Scientist: The target is an ester cyclase from Pseudonocardiaceae: MSEENIELVRFVTEEGLNKGNLGFINDVFADDYEVHTAGLQLPKGPTAFKMAVEFWKRAFPDFTCGIQEMFAAGDLVGLRFRTTGTHTGPLMWMPPTHGTFVVEGVDLHRVRDGKVTESWISDDFPRILFELGIVEEPKPPVGAGGPPQGVAIPEAKAS

The starting nanobody, numbered sequentially along its chain, is: DVQLQESGGGSVQAGGSLTLSCTASGLIYPPWKMGWYRQAPGKERELIATITYYGSAKYKDSVQGRFIITRDNTGDNTKSTVTLQMNRLKPEDTAVYYCNTKKRYRDPDTWGQGTRVTVSS

The predicted pose of the binder on its target:
């Protein structure tokens, strides 16, 4: 059971998310499948996965979720991953920047009766926006309770 | 459409062995699970073995330990090959054998011709 559950989450990640194959989604996702992700409300059912894949692939056709670690505990499968992509398509209302990102994340998936029934997705979307240069990353104030001085000061940069 | 071609059936004495083969072609996407089914005369088709895309196998109790399912997803998403090695065959194993994808809650809509296995006492 636990090994097959890990295999199922791997299959969905590699064949669905990475390769864009969506023909199997009704065989592997529950009809009442729920996806929990920050700031988005997706419909219940396998369509939620399709919409998520299309969201990522539209902005980042080379989007890849690299599986780093997986484990199972009961009906839950934990997945640590590293995502990569090149911003060559529109990201919501934002035009392509042609930048790249490499960010880490974790997901939890519930698997019951051989189907994915629920997912909690942590894709670190703000980090992606920082790496693409769309949003400026907040920096801690210098000297305001920060680490001891000895941290390298950013060098003057070319333009 | 998916096309299923089973082969390797025949007649064998009890205690003998046969190897069945199946090619599923016309696949647009790789199926998560493949299975071997069988249908004895006058009986319903039954699922006897399944295998995941990554090779994890499960068996109905009546064939556990005697049958071995394997799967080869050659690097082309349009084709999948599944094999059933049947050992220590019994007259009760007499049936037409079919391969197919394993659907979530119902049998697949399309079936191959199957391959007939007859086991004599």
């Amino acid at each position: 059971m636990s090994e097959e559950n890990i295999e199922l989450v791997r299959f969905v990640t590699e064949e669905g998310l990475n390769k864009g194959n969506l023909g199997f989604i009704n065989d592997v996702f529950a009809d009442d499948y729920e996806v929990h992700t920050a700031g988005l409300q997706l419909p219940k059912g396998p369509t939620a996965f399709k919409m998520a894949v299309e969201f990522w692939k539209r902005a980042f056709p080379d989007f890849t979720c690299g599986i780093q670690e997986m484990f199972a505990a009961g009906d839950l499968v934990g997945l640590r991953f590293r995502t990569t992509g090149t911003h060559t398509g529109p990201l919501m209302w934002m035009p392509p920047t042609h930048g790249t990102f490499v960010v880490e994340g974790v997901d939890l998936h519930r698997v019951r009766d051989g189907k994915v029934t629920e997912s909690w997705i942590s894709d670190d979307f703000p980090r992606i926006l920082f790496e693409l240069g769309i949003v400026e990353e907040p920096k801690p104030p210098v000297g305001a309770g920060g680490p001891p001085q000895g941290v390298a000061i950013p060098e003057a940069k070319a333009s | 459409d998916v096309q299923l071609q089973e082969s390797g059936g025949g007649s064998v004495q009890a205690g003998g062995s046969l190897t069945l083969s199946c090619t599923a072609s016309g696949l647009i996407y790789p199926p998560w699970k493949m299975g071997w089914y069988r249908q004895a005369p006058g009986k319903e088709r039954e699922l006897i073995a399944t295998i995941t895309y990554y090779g994890s196998a499960k068996y109905k109790d009546s064939v556990q330990g005697r049958f071995i399912i394997t799967r080869d997803n050659t690097g082309d998403n349009t084709k999948s090959t599944v094999t059933l090695q049947m050992n220590r065959l019994k007259p009760e194993d007499t049936a037409v054998y079919y391969c197919n994808t394993k659907k979530r809650y119902r049998d697949p809509d399309t079936w191959g011709q199957g391959t007939r296995v007859t086991v004599s006492s």

Colleague: Every structure and outcome here is computed, not measured.

Scientist: What happens with arginine in place of the binder's Thr52, in CDR2? The threonine rests against target Glu4 and hydrogen-bonds to Glu7.

Colleague: That is expected to hurt badly, and no reliable pose emerges. Arginine might seem suited to two glutamates, but it is probably too long for the space threonine fills.

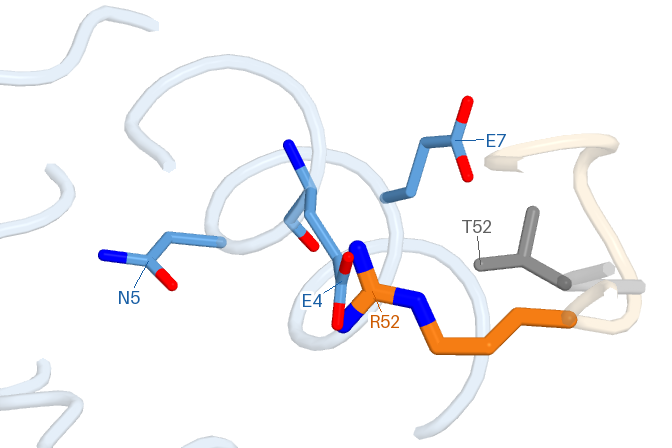
Arginine (orange) in place of Thr52 (gray), laid onto the earlier pose, with target Glu4, Asn5 and Glu7 in blue. The close-ups each come from a single predicted structure, whose polar contacts are dashed; the discussion ignores those that don't recur across predictions.

Scientist: Nearby, binder Ser56 also hydrogen-bonds to target Glu7. What about alanine in its place?

Colleague: The variant comes out far behind in the prediction, with its placement uncertain. Alanine lacks only the hydroxyl, which suggests that this hydrogen bond matters.

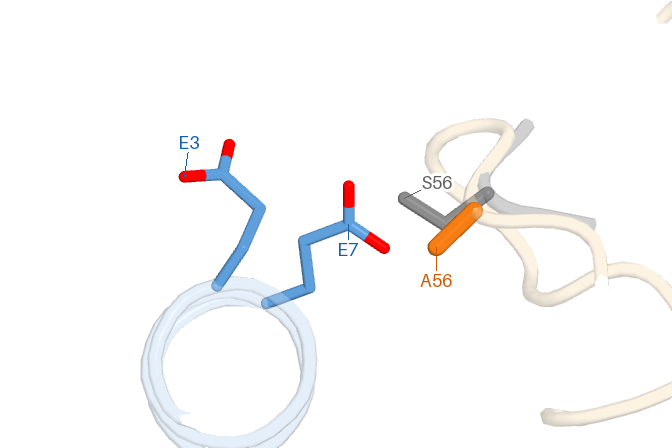
Alanine in place of Ser56, with target Glu3 and Glu7.

Scientist: And histidine in place of Tyr54, the CDR2 ring lying against target Glu7, Arg10 and Phe11?

Colleague: It is expected to hurt greatly. There is no trustworthy pose to inspect, but a smaller, more polar ring may cover that stretch of helix poorly.

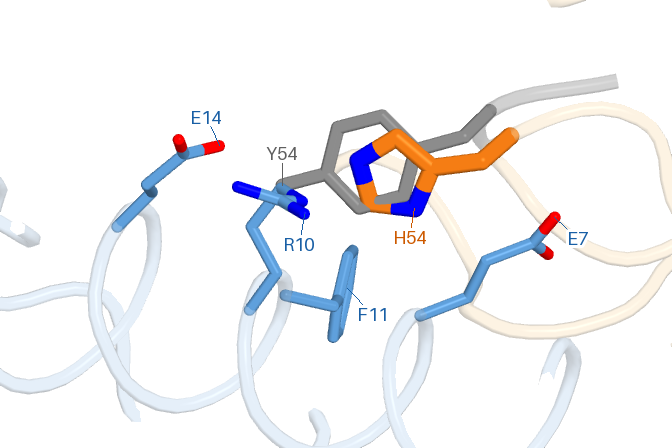
Histidine in place of Tyr54, with target Glu7, Arg10, Phe11 and Glu14.

Scientist: In CDR1, Tyr29 meets a target loop at Asn21 and Gly23. How does leucine fare in its place?

Colleague: The prediction puts it far behind, and the complex is no longer well defined. A branched side chain may be a poor substitute for tyrosine's flat ring and hydroxyl.

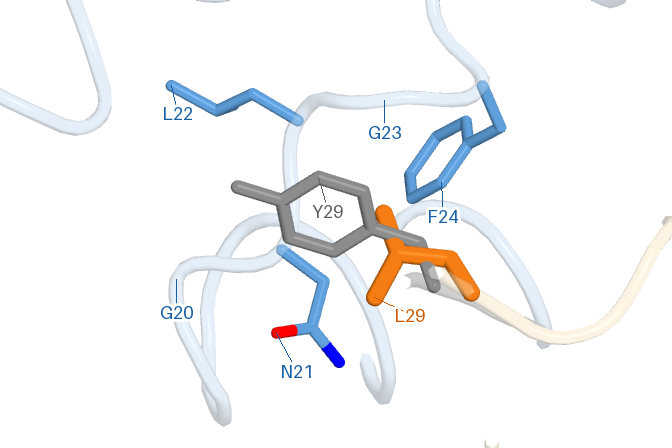
Leucine in place of Tyr29, with target residues Gly20 through Phe24.

Scientist: What about tyrosine in place of Arg104, in CDR3? On the target, the arginine forms a salt bridge with Asp31, hydrogen-bonds to the Asn26 backbone, and touches Asp27 and the like-charged Lys115.

Colleague: It comes out about level, so the starting design remains the incumbent. Tyrosine makes no lasting contact. Relief from charge repulsion may offset the lost bonds.

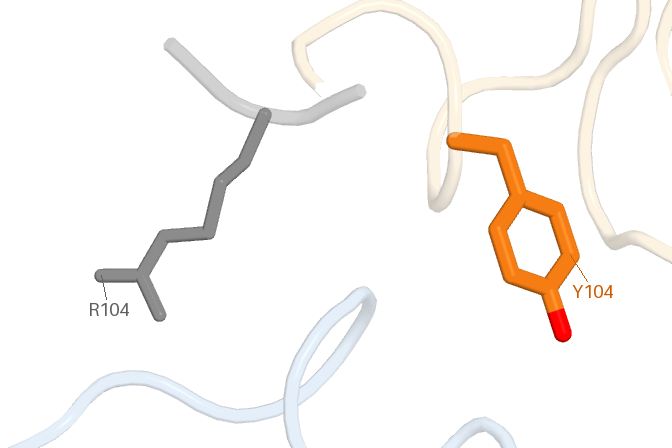
Tyrosine in place of Arg104, with the old binder laid onto the new pose.

Scientist: Trp32 in CDR1 nestles against target Glu7, Leu8, Phe11 and Val28. Suppose tyrosine takes its place?

Colleague: That replacement is expected to hurt severely and leaves no dependable pose. This largely hydrophobic patch probably needs tryptophan's broader double ring.

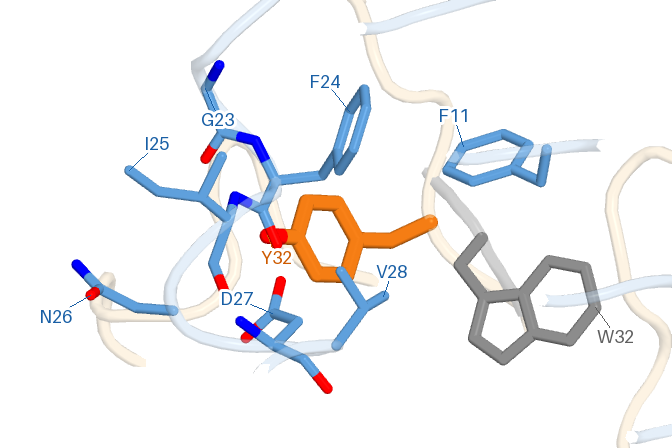
Tyrosine in place of Trp32, laid onto the earlier pose, with target residues including Phe11, Phe24 and Val28.

Scientist: What does serine do in place of the binder's Arg104, with its salt bridge to target Asp31 and its closeness to Lys115?

Colleague: It comes out ahead in the prediction and becomes the incumbent. Serine makes backbone-mediated hydrogen bonds with target Asp27, and both touches and hydrogen-bonds to Lys115. Tyrosine also removes the charge, so the advantage likely lies in a small polar residue fitting close enough to bond.

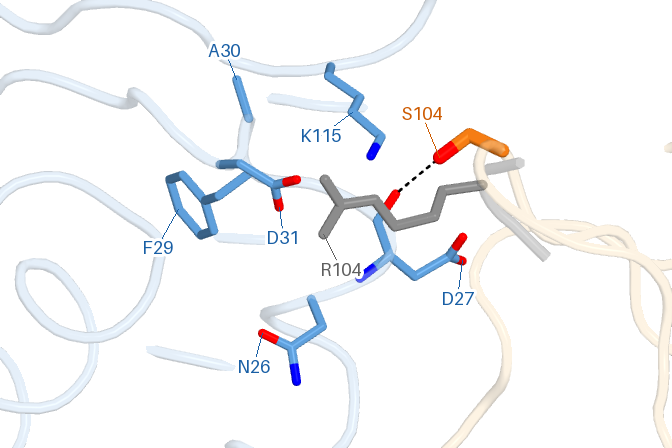
Serine in place of Arg104, with target residues including Asp27, Asp31 and Lys115.

Scientist: And leucine in place of Pro31, a CDR1 residue that only grazes target Phe11?

Colleague: This is expected to help, and it is carried forward. Leucine hardly reaches Phe11 either, but binder Pro30 gains contact with target Asn21 and Phe24, and binder Tyr53 with target Glu15. Binder Ser104 loses its bond to the target's Asp27 backbone. Removing a rigid proline may let CDR1 settle more closely.

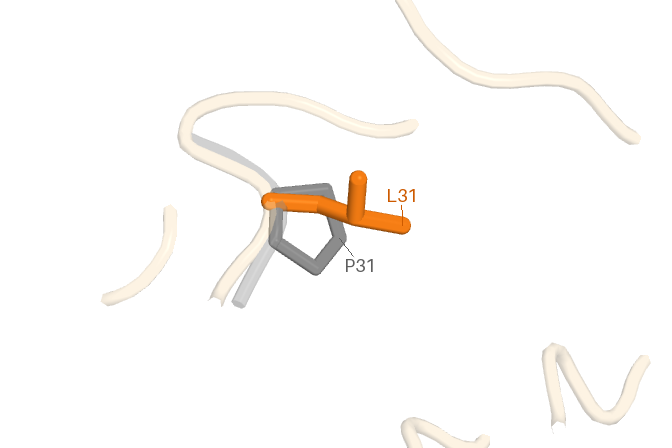
Leucine in place of the binder's Pro31.

Scientist: Lys102 in CDR3 just brushes target Asp27. What about serine in its place?

Colleague: The prediction is essentially unchanged, and lysine stays. Serine has no persistent contact, and there seems little to lose here in this design.

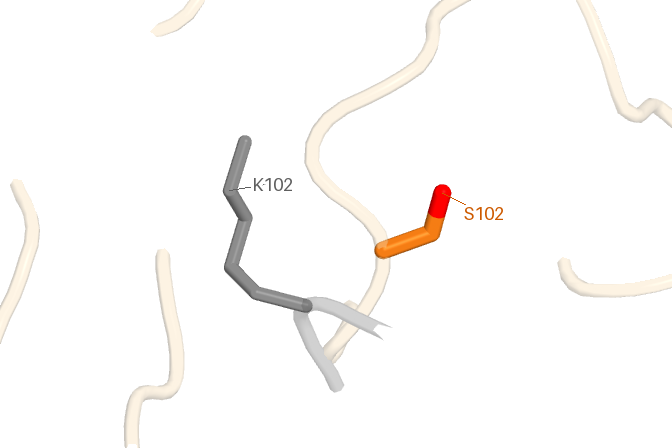
Serine in place of the binder's Lys102.

Scientist: How about glycine in place of Tyr105, a CDR3 residue with no stable hold on the target?

Colleague: The variant comes out ahead in the prediction and takes over as incumbent. Glycine makes no steady contact either, but binder Ser104 now hydrogen-bonds to the target's Asp113 backbone and sits against Lys115. Added flexibility plausibly helps the loop position that serine.

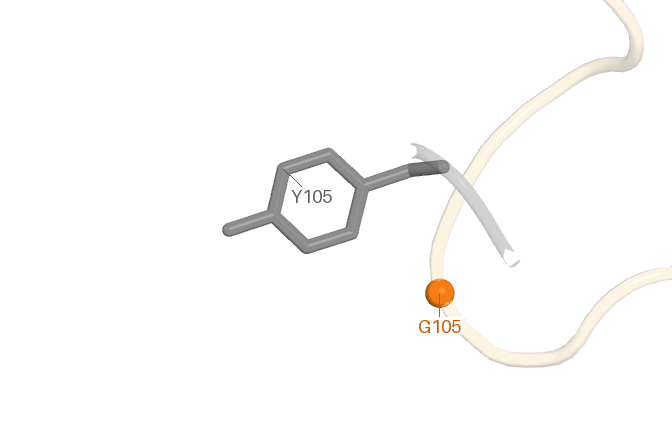
Glycine in place of Tyr105, with the old binder laid onto the new pose.

Scientist: Binder Pro30 now touches target Phe11, Glu15, Asn21 and Phe24. What if alanine takes its place?

Colleague: That is expected to hurt. Alanine keeps only Phe11 and Glu15, although binder Tyr29 picks up target Asn21. Proline's ring apparently fills the space between helix and loop better.

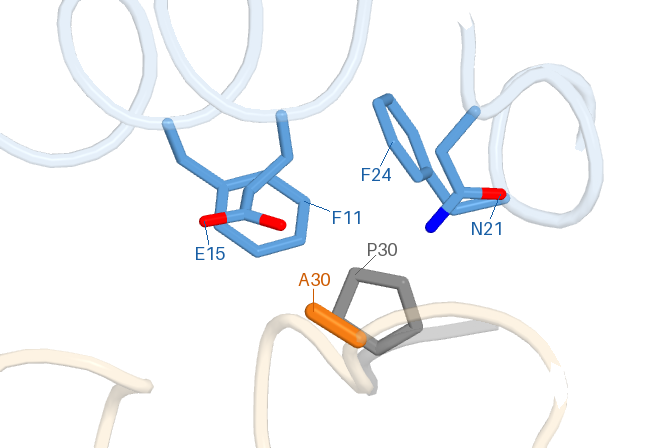
Alanine in place of Pro30, with target Phe11, Glu15, Asn21 and Phe24.

Scientist: What about serine in place of Lys102 on the present incumbent, where the lysine has no regular target contact?

Colleague: This time it falls far behind in the prediction. Serine also stays clear of the target, while binder Ser104 loses its contacts with target Asp113 and Lys115. Lysine may support the loop's shape once Gly105 is present, so a replacement's effect can depend on its neighbours.

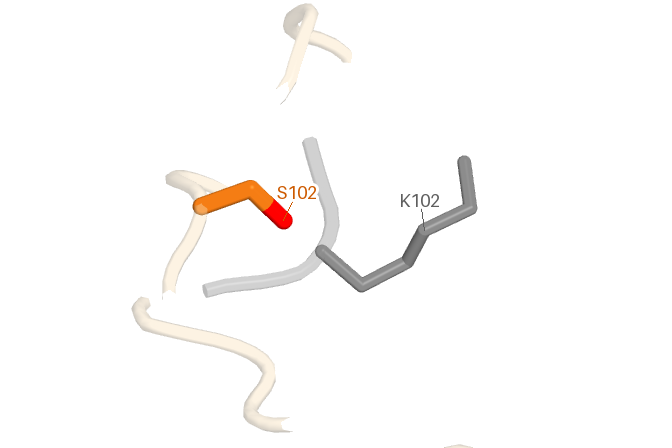
Serine in place of Lys102, with the old binder laid onto the new pose.

Scientist: And serine in place of Lys58, the CDR2 residue that forms a salt bridge with target Glu4?

Colleague: It is expected neither to help nor to hurt, so the incumbent stands. The bridge disappears with nothing replacing it. Perhaps it is dispensable because binder Lys33 pairs with the same glutamate.

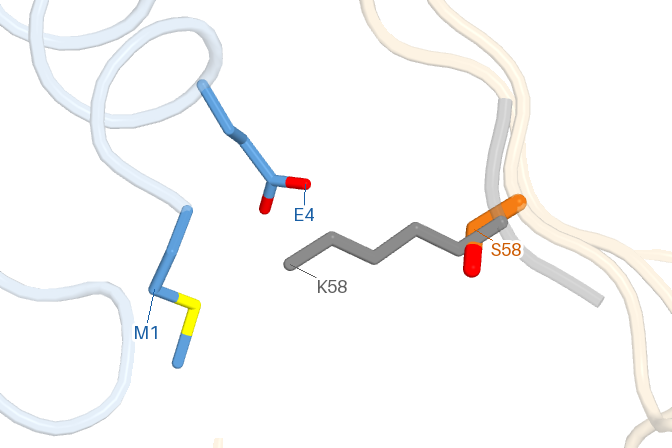
Serine in place of Lys58, with target Met1 and Glu4.

Scientist: Binder Tyr29 now lies against target Gly23 and Phe24. How does phenylanaline do in its place?

Colleague: It comes out far behind in the prediction, without a convincing pose. Only the hydroxyl is removed, and leucine lacks it too, so that group seems important. The contacts do not show why.

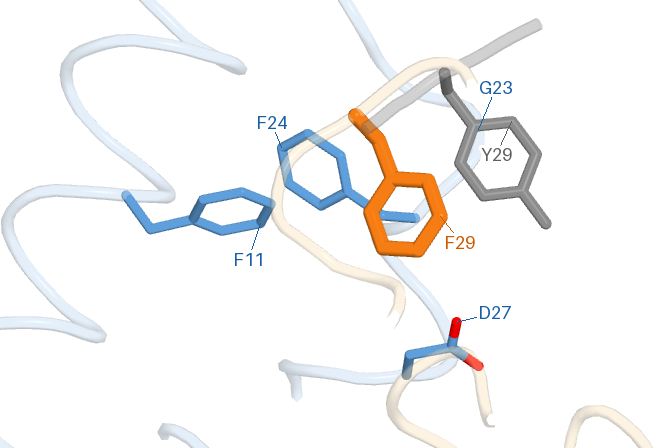
Phenylalanine in place of Tyr29, laid onto the earlier pose, with target Phe11, Gly23, Phe24 and Asp27.

Scientist: What about arginine in place of Tyr53, which leans from CDR2 onto target Phe11 and Glu15?

Colleague: It is expected to hurt a great deal. Arginine keeps Phe11 but loses Glu15 despite their opposite charges, and binder Ser104 loses its bond to target Asp113. An aromatic ring probably suits this surface better than a flexible, charged chain.

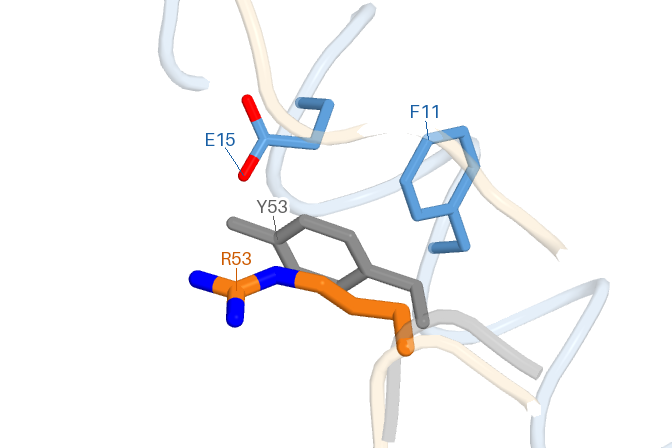
Arginine in place of Tyr53, with target Phe11 and Glu15.

Scientist: Which design is best overall?

Colleague: The one with leucine in place of Pro31, serine in place of Arg104 and glycine in place of Tyr105. It comes out far ahead of the start in the prediction, with a confidently modelled interface.

Its sequence is: DVQLQESGGGSVQAGGSLTLSCTASGLIYPLWKMGWYRQAPGKERELIATITYYGSAKYKDSVQGRFIITRDNTGDNTKSTVTLQMNRLKPEDTAVYYCNTKKSGRDPDTWGQGTRVTVSS

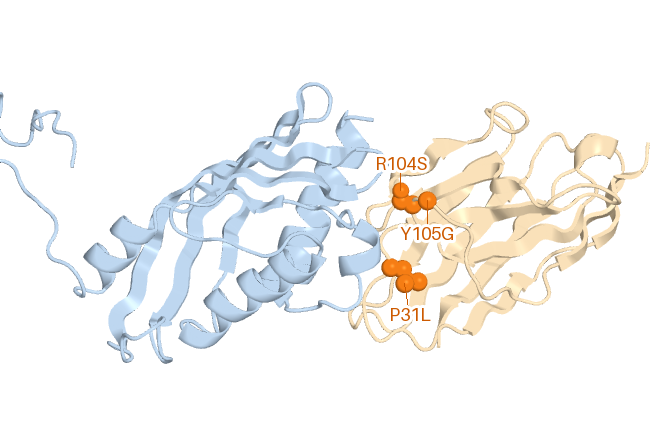
The final complex, with the target pale blue, the binder pale orange and the changed side chains as orange spheres.

Scientist: So what does this target want from a binder?

Colleague: The predictions favor rings around target Phe11, supplied by the binder's Pro30, Trp32, Tyr53 and Tyr54, with Tyr29, hydroxyl included, against the neighbouring target loop. Target Glu7 suits small hydrogen-bonding side chains, the binder's Thr52 and Ser56. Target Glu4 pairs with binder Lys33 and Lys58, though the latter appears optional.

They also favor a small polar residue at binder position 104, near target Asp113 and Lys115. The binder's Leu31 and Gly105 seem to help indirectly, and Lys102 is best kept alongside that glycine. They argue against shrinking the contacting rings, removing the hydroxyls at binder positions 29 and 56, or putting arginine at 52 or 53 merely because the target is acidic nearby.